# Side-chain swaps in a nanobody against methylated-DNA--[protein]-cysteine S-methyltransferase

The target is methylated-DNA--[protein]-cysteine S-methyltransferase: MSDVPEGTPFQMAVWAELLRIPRGEVRTYTQIAAAIGRPNATRAVANACGANPDAPRVPCHRVVRSDGGLGGYSGPGGIATKRRMLREEGADID

The starting nanobody, numbered sequentially rather than by an antibody scheme: QVQLVESGGGLVQAEGSLRLSCLVSGDTFRYGIAGWYRQAPGKQREFVARIYSSGSARYADSVRGRFTISKDNSKKTLYLQMGSLQPEDTAVYYCRLVGSTTYWGQGTQVTVSS

Modelled complex:
């Protein structure tokens, strides 16, 4: 908890779950929602990912849509940066 | 506790077909990212196919058009239908589930003779 950025309780739950995603892996927004006990909150999870104040240390780039699409990335360079970071990490995204 | 058990491997002649199954015990199958990987002797394990919870699938270029991944949530079973098999497809095939953590099966041998 000491390394989770400050935010609302919901945001902090999401960001804590993101910190558990190993380099080279991805999760879906739906998986994150289920993991925090809010399986119907997939859109809110995506919004919390976008509000991440500490990318890429809190690895919001490691979350993808439940159809494998990348979704968005609020960091510099947008979705192109997210794709590059995932490829550099060896994630199975293609 | 999640366990993955592959079955359906065996010896088959070139141009033949096999259907692999992976039975998942435990609770994460529906939302998980499920897939098949393979490892030939002396090679690194490589990606074969992946299916997302939406049903969308991805394939390695070497198997595209010949293999089909699918799943049945009610049976907690992942499938790989392998057609037009070639000797180069000979490997141990592993099922993988990305849930709360990543789970691997023990593998099933597929041998394709010429």
């Amino acid at each position: 908890m000491s390394d989770v950025p400050e935010g609302t309780p919901f945001q902090m739950a999401v960001w804590a779950e993101l910190l558990r995603i190993p380099r080279g892996e991805v999760r879906t927004y739906t998986q994150i929602a289920a993991a925090i006990g809010r399986p119907n909150a997939t859109r809110a999870v995506a919004n919390a990912c976008g509000a991440n104040p500490d990318a890429p240390r809190v690895p919001c780039h490691r979350v993808v849509r439940s159809d494998g699409g990348l979704g968005g990335y609020s960091g510099p360079g947008g979705i192109a940066t997210k794709r590059r970071m995932l490829r550099e990490e060896g994630a199975d995204i293609d | 506790q999640v366990q993955l058990v592959e079955s359906g491997g065996g010896l088959v002649q070139a141009e033949g077909s096999l259907r692999l199954s992976c039975l998942v015990s435990g609770d994460t199958f529906r939302y998980g990212i499920a897939g098949w990987y393979r490892q030939a002797p002396g090679k690194q394990r490589e990606f074969v196919a992946r299916i997302y919870s939406s049903g969308s699938a991805r394939y390695a270029d070497s198997v595209r058009g010949r293999f089909t991944i699918s799943k049945d949530n009610s049976k907690k079973t992942l499938y790989l239908q392998m057609g037009s098999l070639q000797p180069e497809d000979t490997a141990v095939y592993y099922c993988r589930l990305v849930g709360s953590t990543t789970y691997w099966g023990q593998g099933t041998q597929v041998t394709v003779s010429s």

All structures and binding effects here are computed predictions, not experimental measurements.

1. The mutant G99->F is predicted to impair binding severely. In the starting design, G99 of the nanobody's CDR3 makes a backbone hydrogen bond to target R27. With phenylalanine there, the model finds no reliable way to dock the nanobody. Glycine allows backbone shapes that other residues resist, so the ring may be hard to accommodate in this setting.

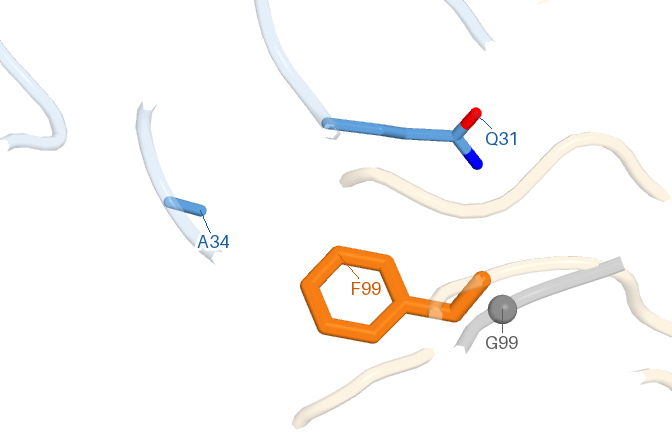
G99->F near target Q31 and A34, with the old side chain in gray, the new one in orange and target residues in blue. These views use one predicted model apiece and draw its polar contacts as dashes; the text counts only contacts that most of the models share.

2. With Y52->W/S53->D/G99->F/T101->G, the modelled interface improves, and this mutant becomes the best design so far. In CDR2, Y52 rested against target D67 and G68, and the larger W52 also reaches V26, T28 and V64. Where S53 only grazed target S66, D53 sits against it and hydrogen-bonds to target T28. In CDR3, F99 gives up the backbone bond to target R27 but lies on the helix residues Q31, A34 and A35, whose small alanines suit a flat ring. G101, like the threonine before it, hardly meets the target.

Elsewhere, nanobody R50 gains a salt bridge to target D92, I33 meets target Q31 and S54 settles against target S66, while Y31 leaves target T30. No single swap can take the credit, but F99 evidently depends on its company. Perhaps G101 restores flexibility, or the new CDR2 contacts steady the complex.

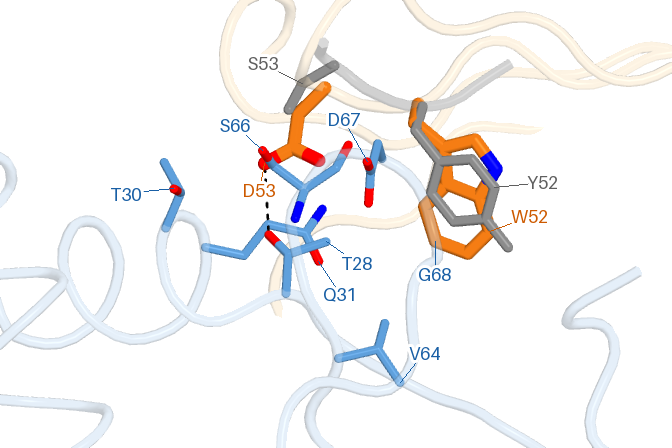
Y52->W and S53->D among target T28, V64, S66, D67 and G68.

3. Predicted affinity decreases sharply with I33->E/S54->T, and no dependable complex emerges. I33 in CDR1 lay against target T28 and Q31, while S54 in CDR2 hydrogen-bonded to the backbone of target S66. Glutamate puts a charge where a hydrophobic side chain fitted, and threonine's extra methyl could crowd a close backbone pairing. Either might be responsible.

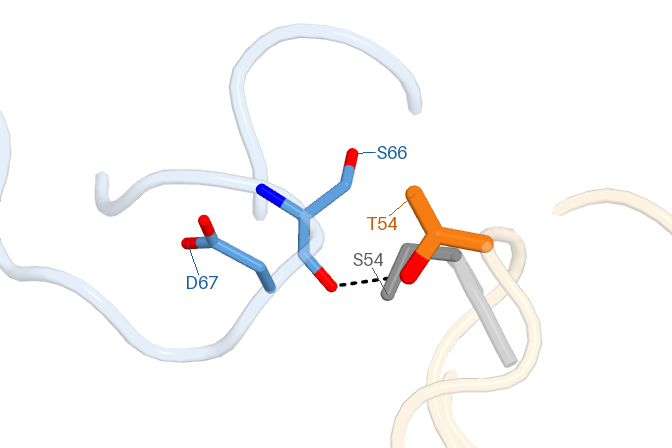
S54->T beside target S66 and D67.

4. The combination I33->V/W52->F/F99->M/G101->F is predicted to be highly damaging. The model cannot place this mutant with any certainty. Valine and phenylalanine shrink the side chains that flank target T28, methionine replaces the ring on the target helix, and CDR3 loses a flexible glycine. The costs cannot be separated.

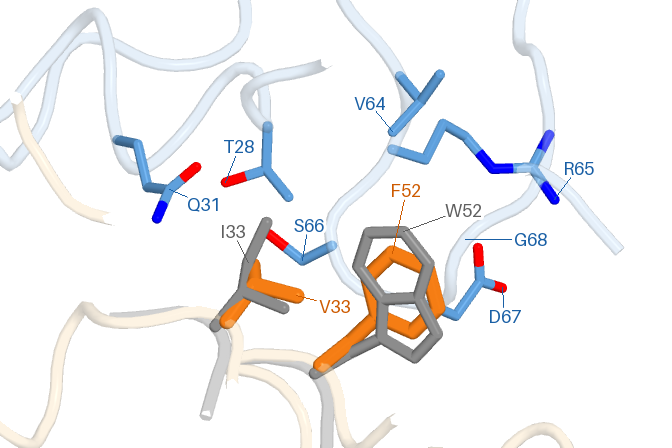
W52->F and I33->V with target T28, Q31, V64 and the S66 to G68 stretch.

5. For W52->N/S56->Y, the modelled interface deteriorates drastically, leaving no trustworthy docked structure. Asparagine is too small and polar to reproduce the tryptophan's coverage of target V26, T28 and V64. Tyrosine also adds bulk in CDR2 where little S56 sat against target D67, so lost packing and crowding are both plausible.

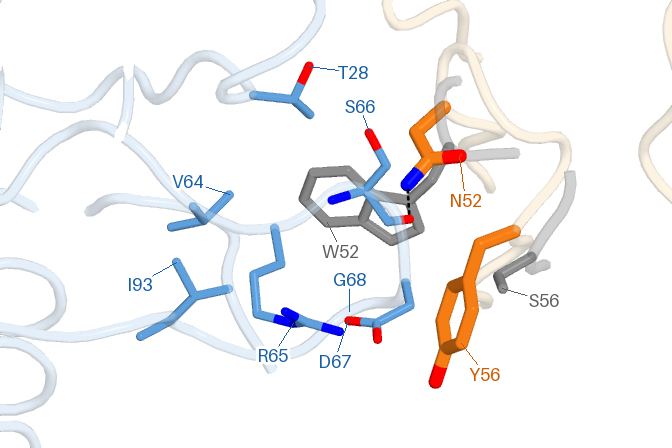
W52->N and S56->Y around target T28, V64, D67, G68 and I93.

6. On its own, D53->F is predicted to impair binding heavily. Nanobody D53 hydrogen-bonded to target T28 and nestled against S66, and without it the model settles on no clear binding mode. A phenyl ring cannot make that bond and is probably too bulky for this polar spot.

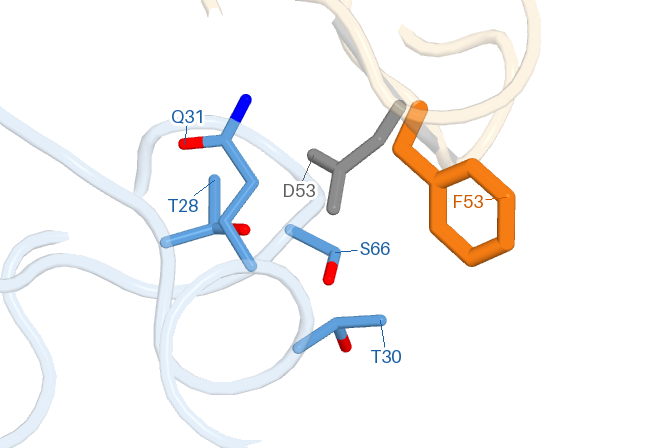
D53->F next to target T28, T30, Q31 and S66.

7. Predicted affinity decreases with Y31->G/S100->D. In CDR1, G31 keeps the backbone bond to target Q31 but has no ring to lay on target A34. In CDR3, S100 hydrogen-bonded to target E17 and, through its backbone, to R27. D100 does neither, possibly because E17 repels its negative charge. Nanobody F99 also loses its hold on the target helix, a reminder that swaps can disturb contacts beyond their own.

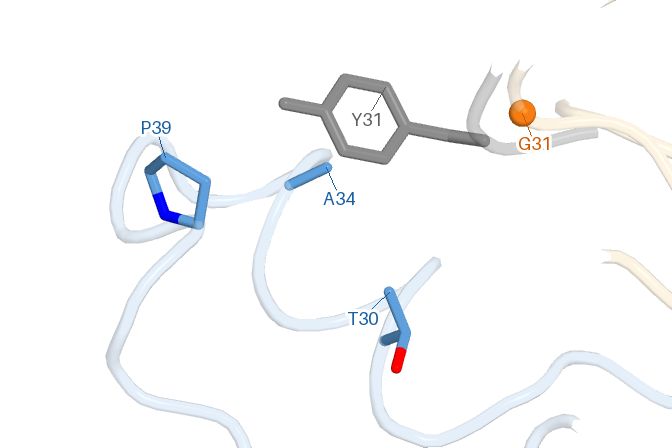
Y31->G near target T30, A34 and P39.

8. The swap S100->T is predicted to be advantageous, and it joins the best design so far. T100 drops the serine's hydrogen bond to target E17 but keeps the backbone bond to R27, and neighbouring F99 now makes a backbone bond to R27 too. Threonine's branched side chain may favor a CDR3 shape that lines up better with this target loop.

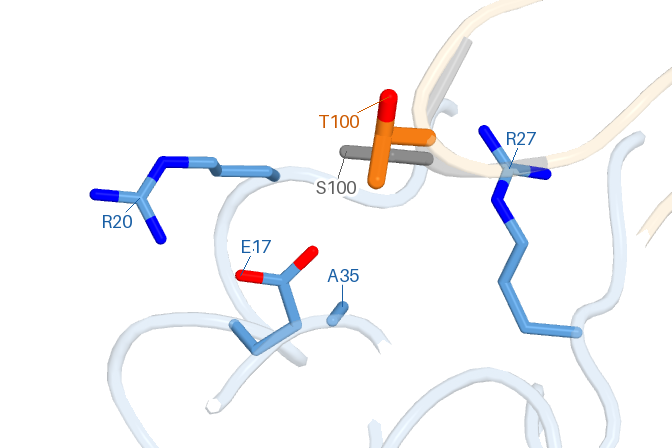
S100->T with target E17, R20, R27 and A35.

9. With W52->K, predicted affinity falls steeply and no credible complex forms. Nanobody W52 spanned target V26, T28, V64 and S66 to G68. Lysine might look like a partner for target D67, but a thin, charged chain seems a poor substitute for a broad ring on this largely uncharged patch.

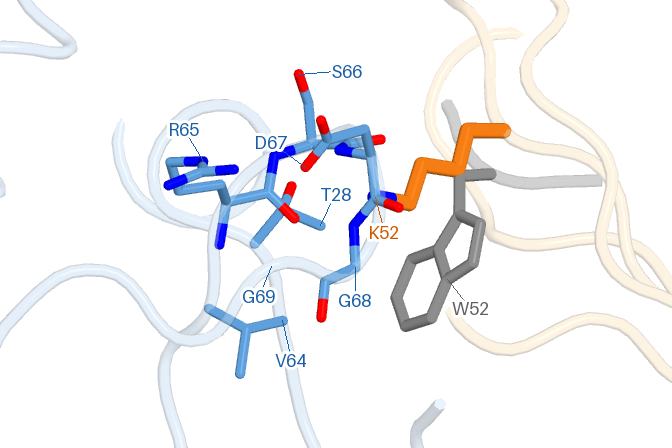
W52->K, laid onto the earlier design's pose, near target T28, V64 and S66 to G68.

10. The modelled interface deteriorates with W52->F. The nanobody still docks, but F52 reaches only target D67 and G68, much as the original tyrosine did. T100 also loses its backbone bond to target R27, and a new salt bridge from nanobody R96 to target E25 does not make up the difference. This single swap suggests that tryptophan's size matters as well as its aromatic character.

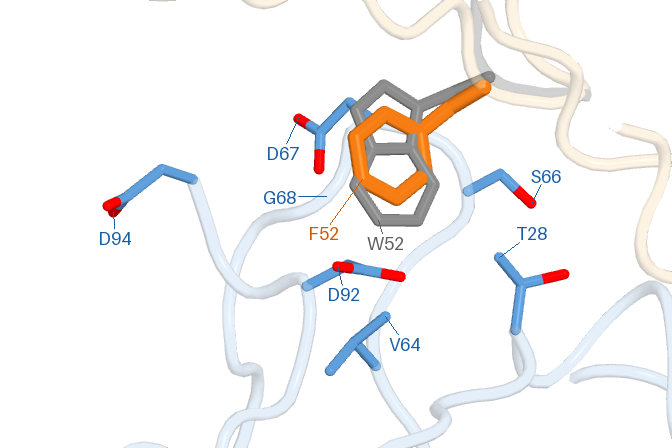
W52->F with target T28, V64, S66, D67 and G68.

11. The mutant Y31->F/G32->N/R58->H/R96->E is predicted to impair binding greatly, and its placement on the target is unresolved. In CDR2, R58 hydrogen-bonded to the backbone of target D67, which the shorter histidine may not reach. In CDR3, glutamate reverses the charge of R96 close to the acidic target E25. In CDR1, F31 retains a ring for target A34, while N32 adds bulk where glycine skimmed target Q31. The blame could lie with any of them.

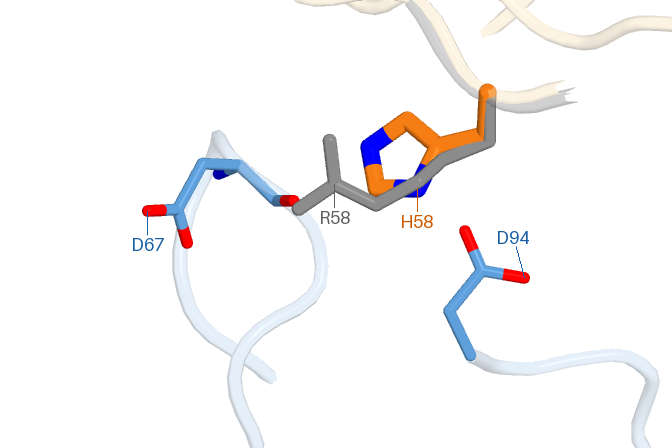
R58->H, laid onto the earlier design's pose, beside target D67 and D94.

12. For I33->P/F99->H, predicted affinity decreases greatly, with no convincing docked arrangement. Proline constrains the CDR1 backbone and removes the isoleucine that met target T28 and Q31. Histidine keeps a ring at nanobody position 99, but a more polar one, which may be less at home on target A34 and A35.

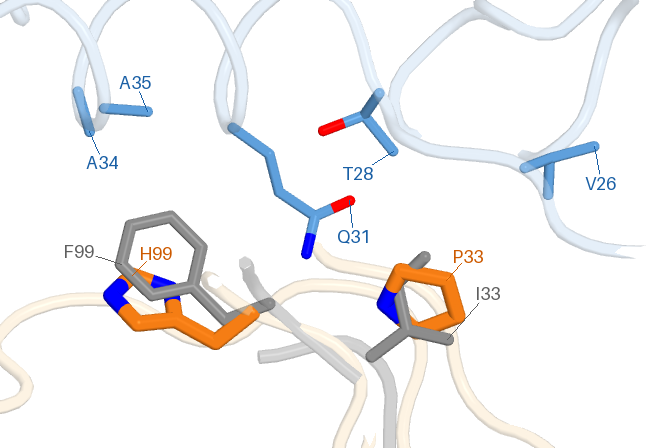
F99->H and I33->P near target T28, Q31, A34 and A35.

13. The modelled interface deteriorates severely with Y31->P/I33->V/F99->Y/G101->A. Most of these swaps look mild: a shorter side chain against target T28, a hydroxyl on the ring facing the target helix, and a methyl added to CDR3. Proline is more disruptive, removing the ring on target A34 and restricting a backbone that bonded to target Q31. With no reliable complex to inspect, the cause stays open.

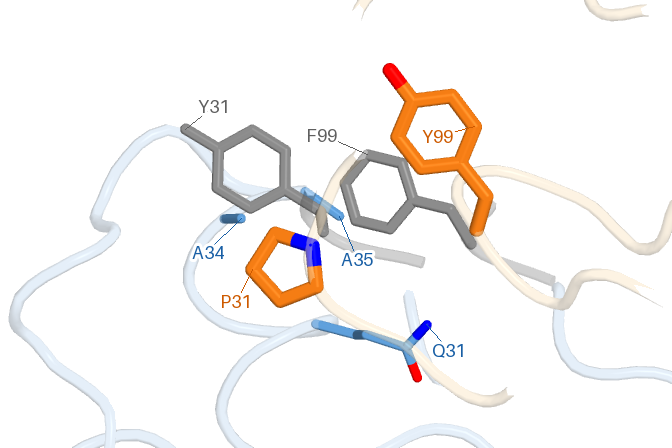
F99->Y and Y31->P against target Q31, A34 and A35.

14. The pair Y31->I/S54->K is predicted to be very damaging, and the model cannot dock it with confidence. Isoleucine replaces the flat ring on target A34 with a branched chain. Lysine lacks the short hydroxyl with which S54 bonded to the backbone of target S66, and any attraction to nearby D67 is not enough to rescue the mutant.

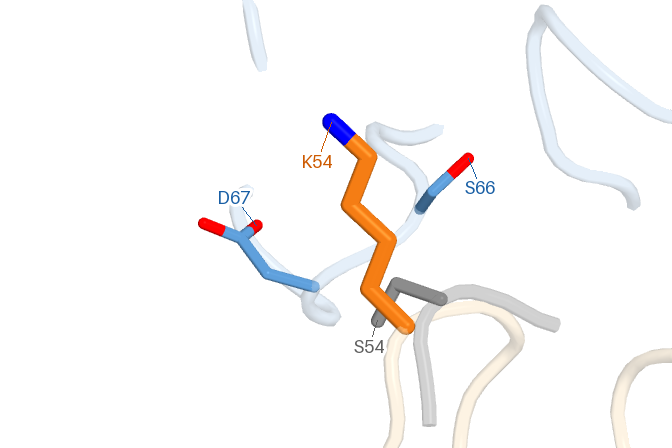
S54->K next to target S66 and D67.

15. Predicted affinity drops dramatically with I33->R/R50->H/W52->N/G101->W, and no well-defined complex remains. In CDR2, R50 formed salt bridges to target D92 and D94, which a shorter, mostly neutral histidine is unlikely to keep. The mutant also loses the broad W52 ring, brings a charge to where I33 met target T28, and replaces a CDR3 glycine with the largest side chain. Several losses probably add up.

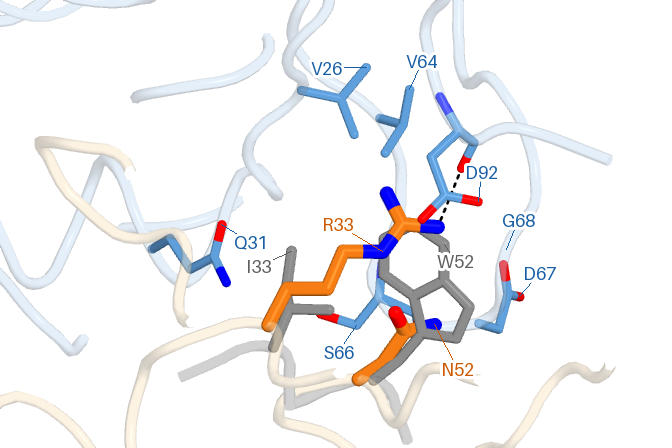
W52->N and I33->R among target V26, Q31, V64, D67 and D92.

16. With D53->N/R58->H, the modelled interface deteriorates greatly, although the nanobody still docks. N53 preserves the aspartate's hydrogen bond to target T28 and its fit against S66. H58 loses the bond to the backbone of target D67 and only brushes D67 and I93. The visible loss is at position 58, but removing the charge of D53 may matter too, and the contacts do not fully explain so large a drop.

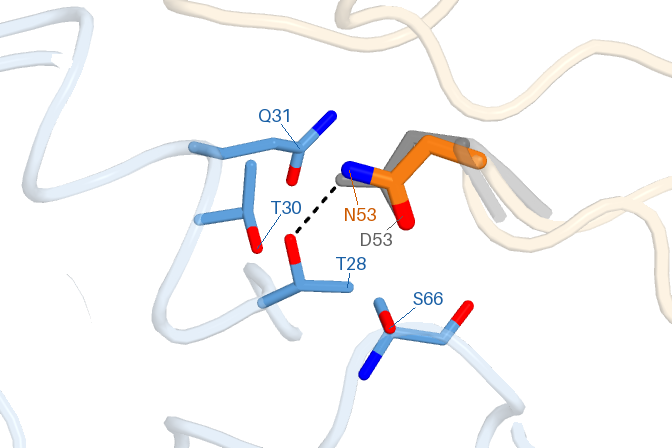
D53->N with target T28, T30, Q31 and S66.

17. The mutant R58->V/T100->Q is predicted to impair binding. V58 rests on target D94 but cannot supply the arginine's hydrogen bond to D67. Q100 lies against target A35, and the backbone bonds from nanobody positions 99 and 100 to target R27 both disappear. The new packing seems a poor trade for those bonds.

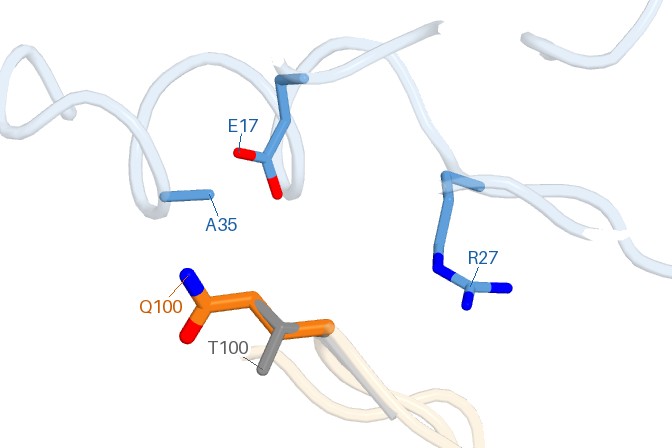
T100->Q near target E17, R27 and A35.

18. Predicted affinity increases with G32->A/A34->L, making this the best design so far. Both swaps are in CDR1. Nanobody A32 only skims target Q31, as glycine did, and nanobody position 34 has no steady target contact before or after. The contacts therefore do not explain the gain. One possibility is that a stiffer backbone or better internal packing holds CDR1 in shape.

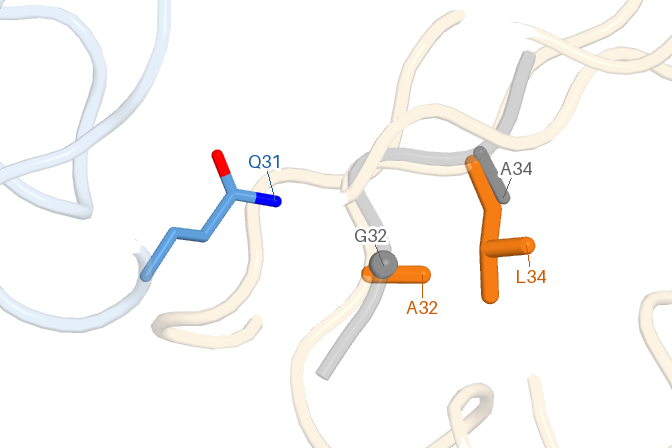
G32->A and A34->L in the nanobody, with target Q31.

19. The set Y31->I/A32->G/R50->S/F99->L is predicted to be severely damaging, with no dependable binding mode. It replaces both rings on the target helix with aliphatic side chains and returns nanobody position 32 to glycine. Serine also cannot form the salt bridge that R50 made to target D92. The individual effects are unknown.

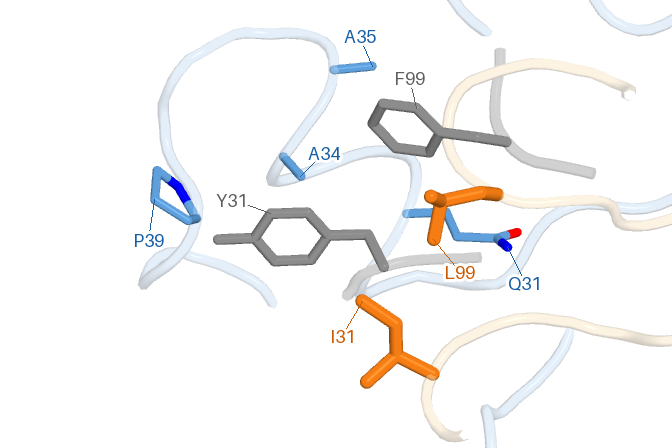
F99->L and Y31->I near target Q31, A34, A35 and P39.

The best design overall is mutant 18, which carries G32->A/A34->L/Y52->W/S53->D/G99->F/S100->T/T101->G relative to the start. Its predicted binding is far better than the starting nanobody's, and its interface is modelled with confidence.

Its sequence is: QVQLVESGGGLVQAEGSLRLSCLVSGDTFRYAILGWYRQAPGKQREFVARIWDSGSARYADSVRGRFTISKDNSKKTLYLQMGSLQPEDTAVYYCRLVFTGTYWGQGTQVTVSS

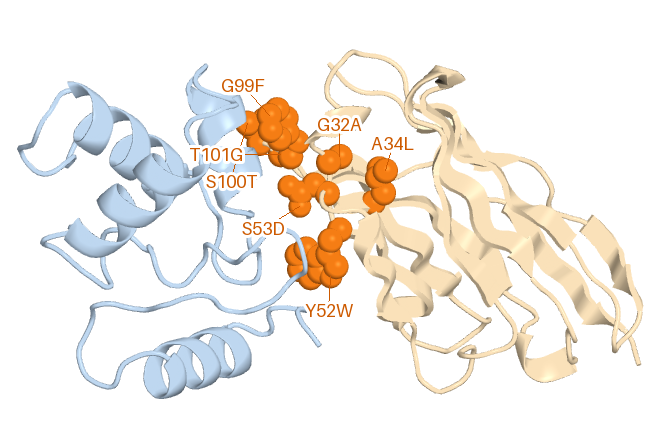
The whole final complex, with the target in pale blue, the nanobody in pale orange and the side chains that differ from the start as orange spheres.

For this target, the predictions favor a broad aromatic side chain over target V26, T28, V64 and S66 to G68. Tryptophan at nanobody position 52 does this better than phenylalanine or lysine. Beside it, they favor small polar residues: D53 bonding to target T28, and S54 pairing with the backbone of target S66.

On the target helix at Q31, A34 and A35, the favored design lays the rings of Y31 and F99, with hydrophobic I33 against target T28 and Q31. F99 works alongside the W52, D53 and G101 swaps, but not alone. Threonine at position 100 is preferred to serine and goes with backbone bonds from CDR3 to target R27. Nanobody A32 and L34 help as a pair, apparently indirectly. At the target's acidic end, the design keeps R50 and Y37 on D92 and R58 on D94, though these were never tested singly.

The predictions argue against shrinking or charging position 52 and against a bulky hydrophobic residue at 53. Less certainly, because the swaps came in groups, they also argue against enlarging S54, replacing I33, removing the rings on the helix, or giving up the arginines that face the target's aspartates.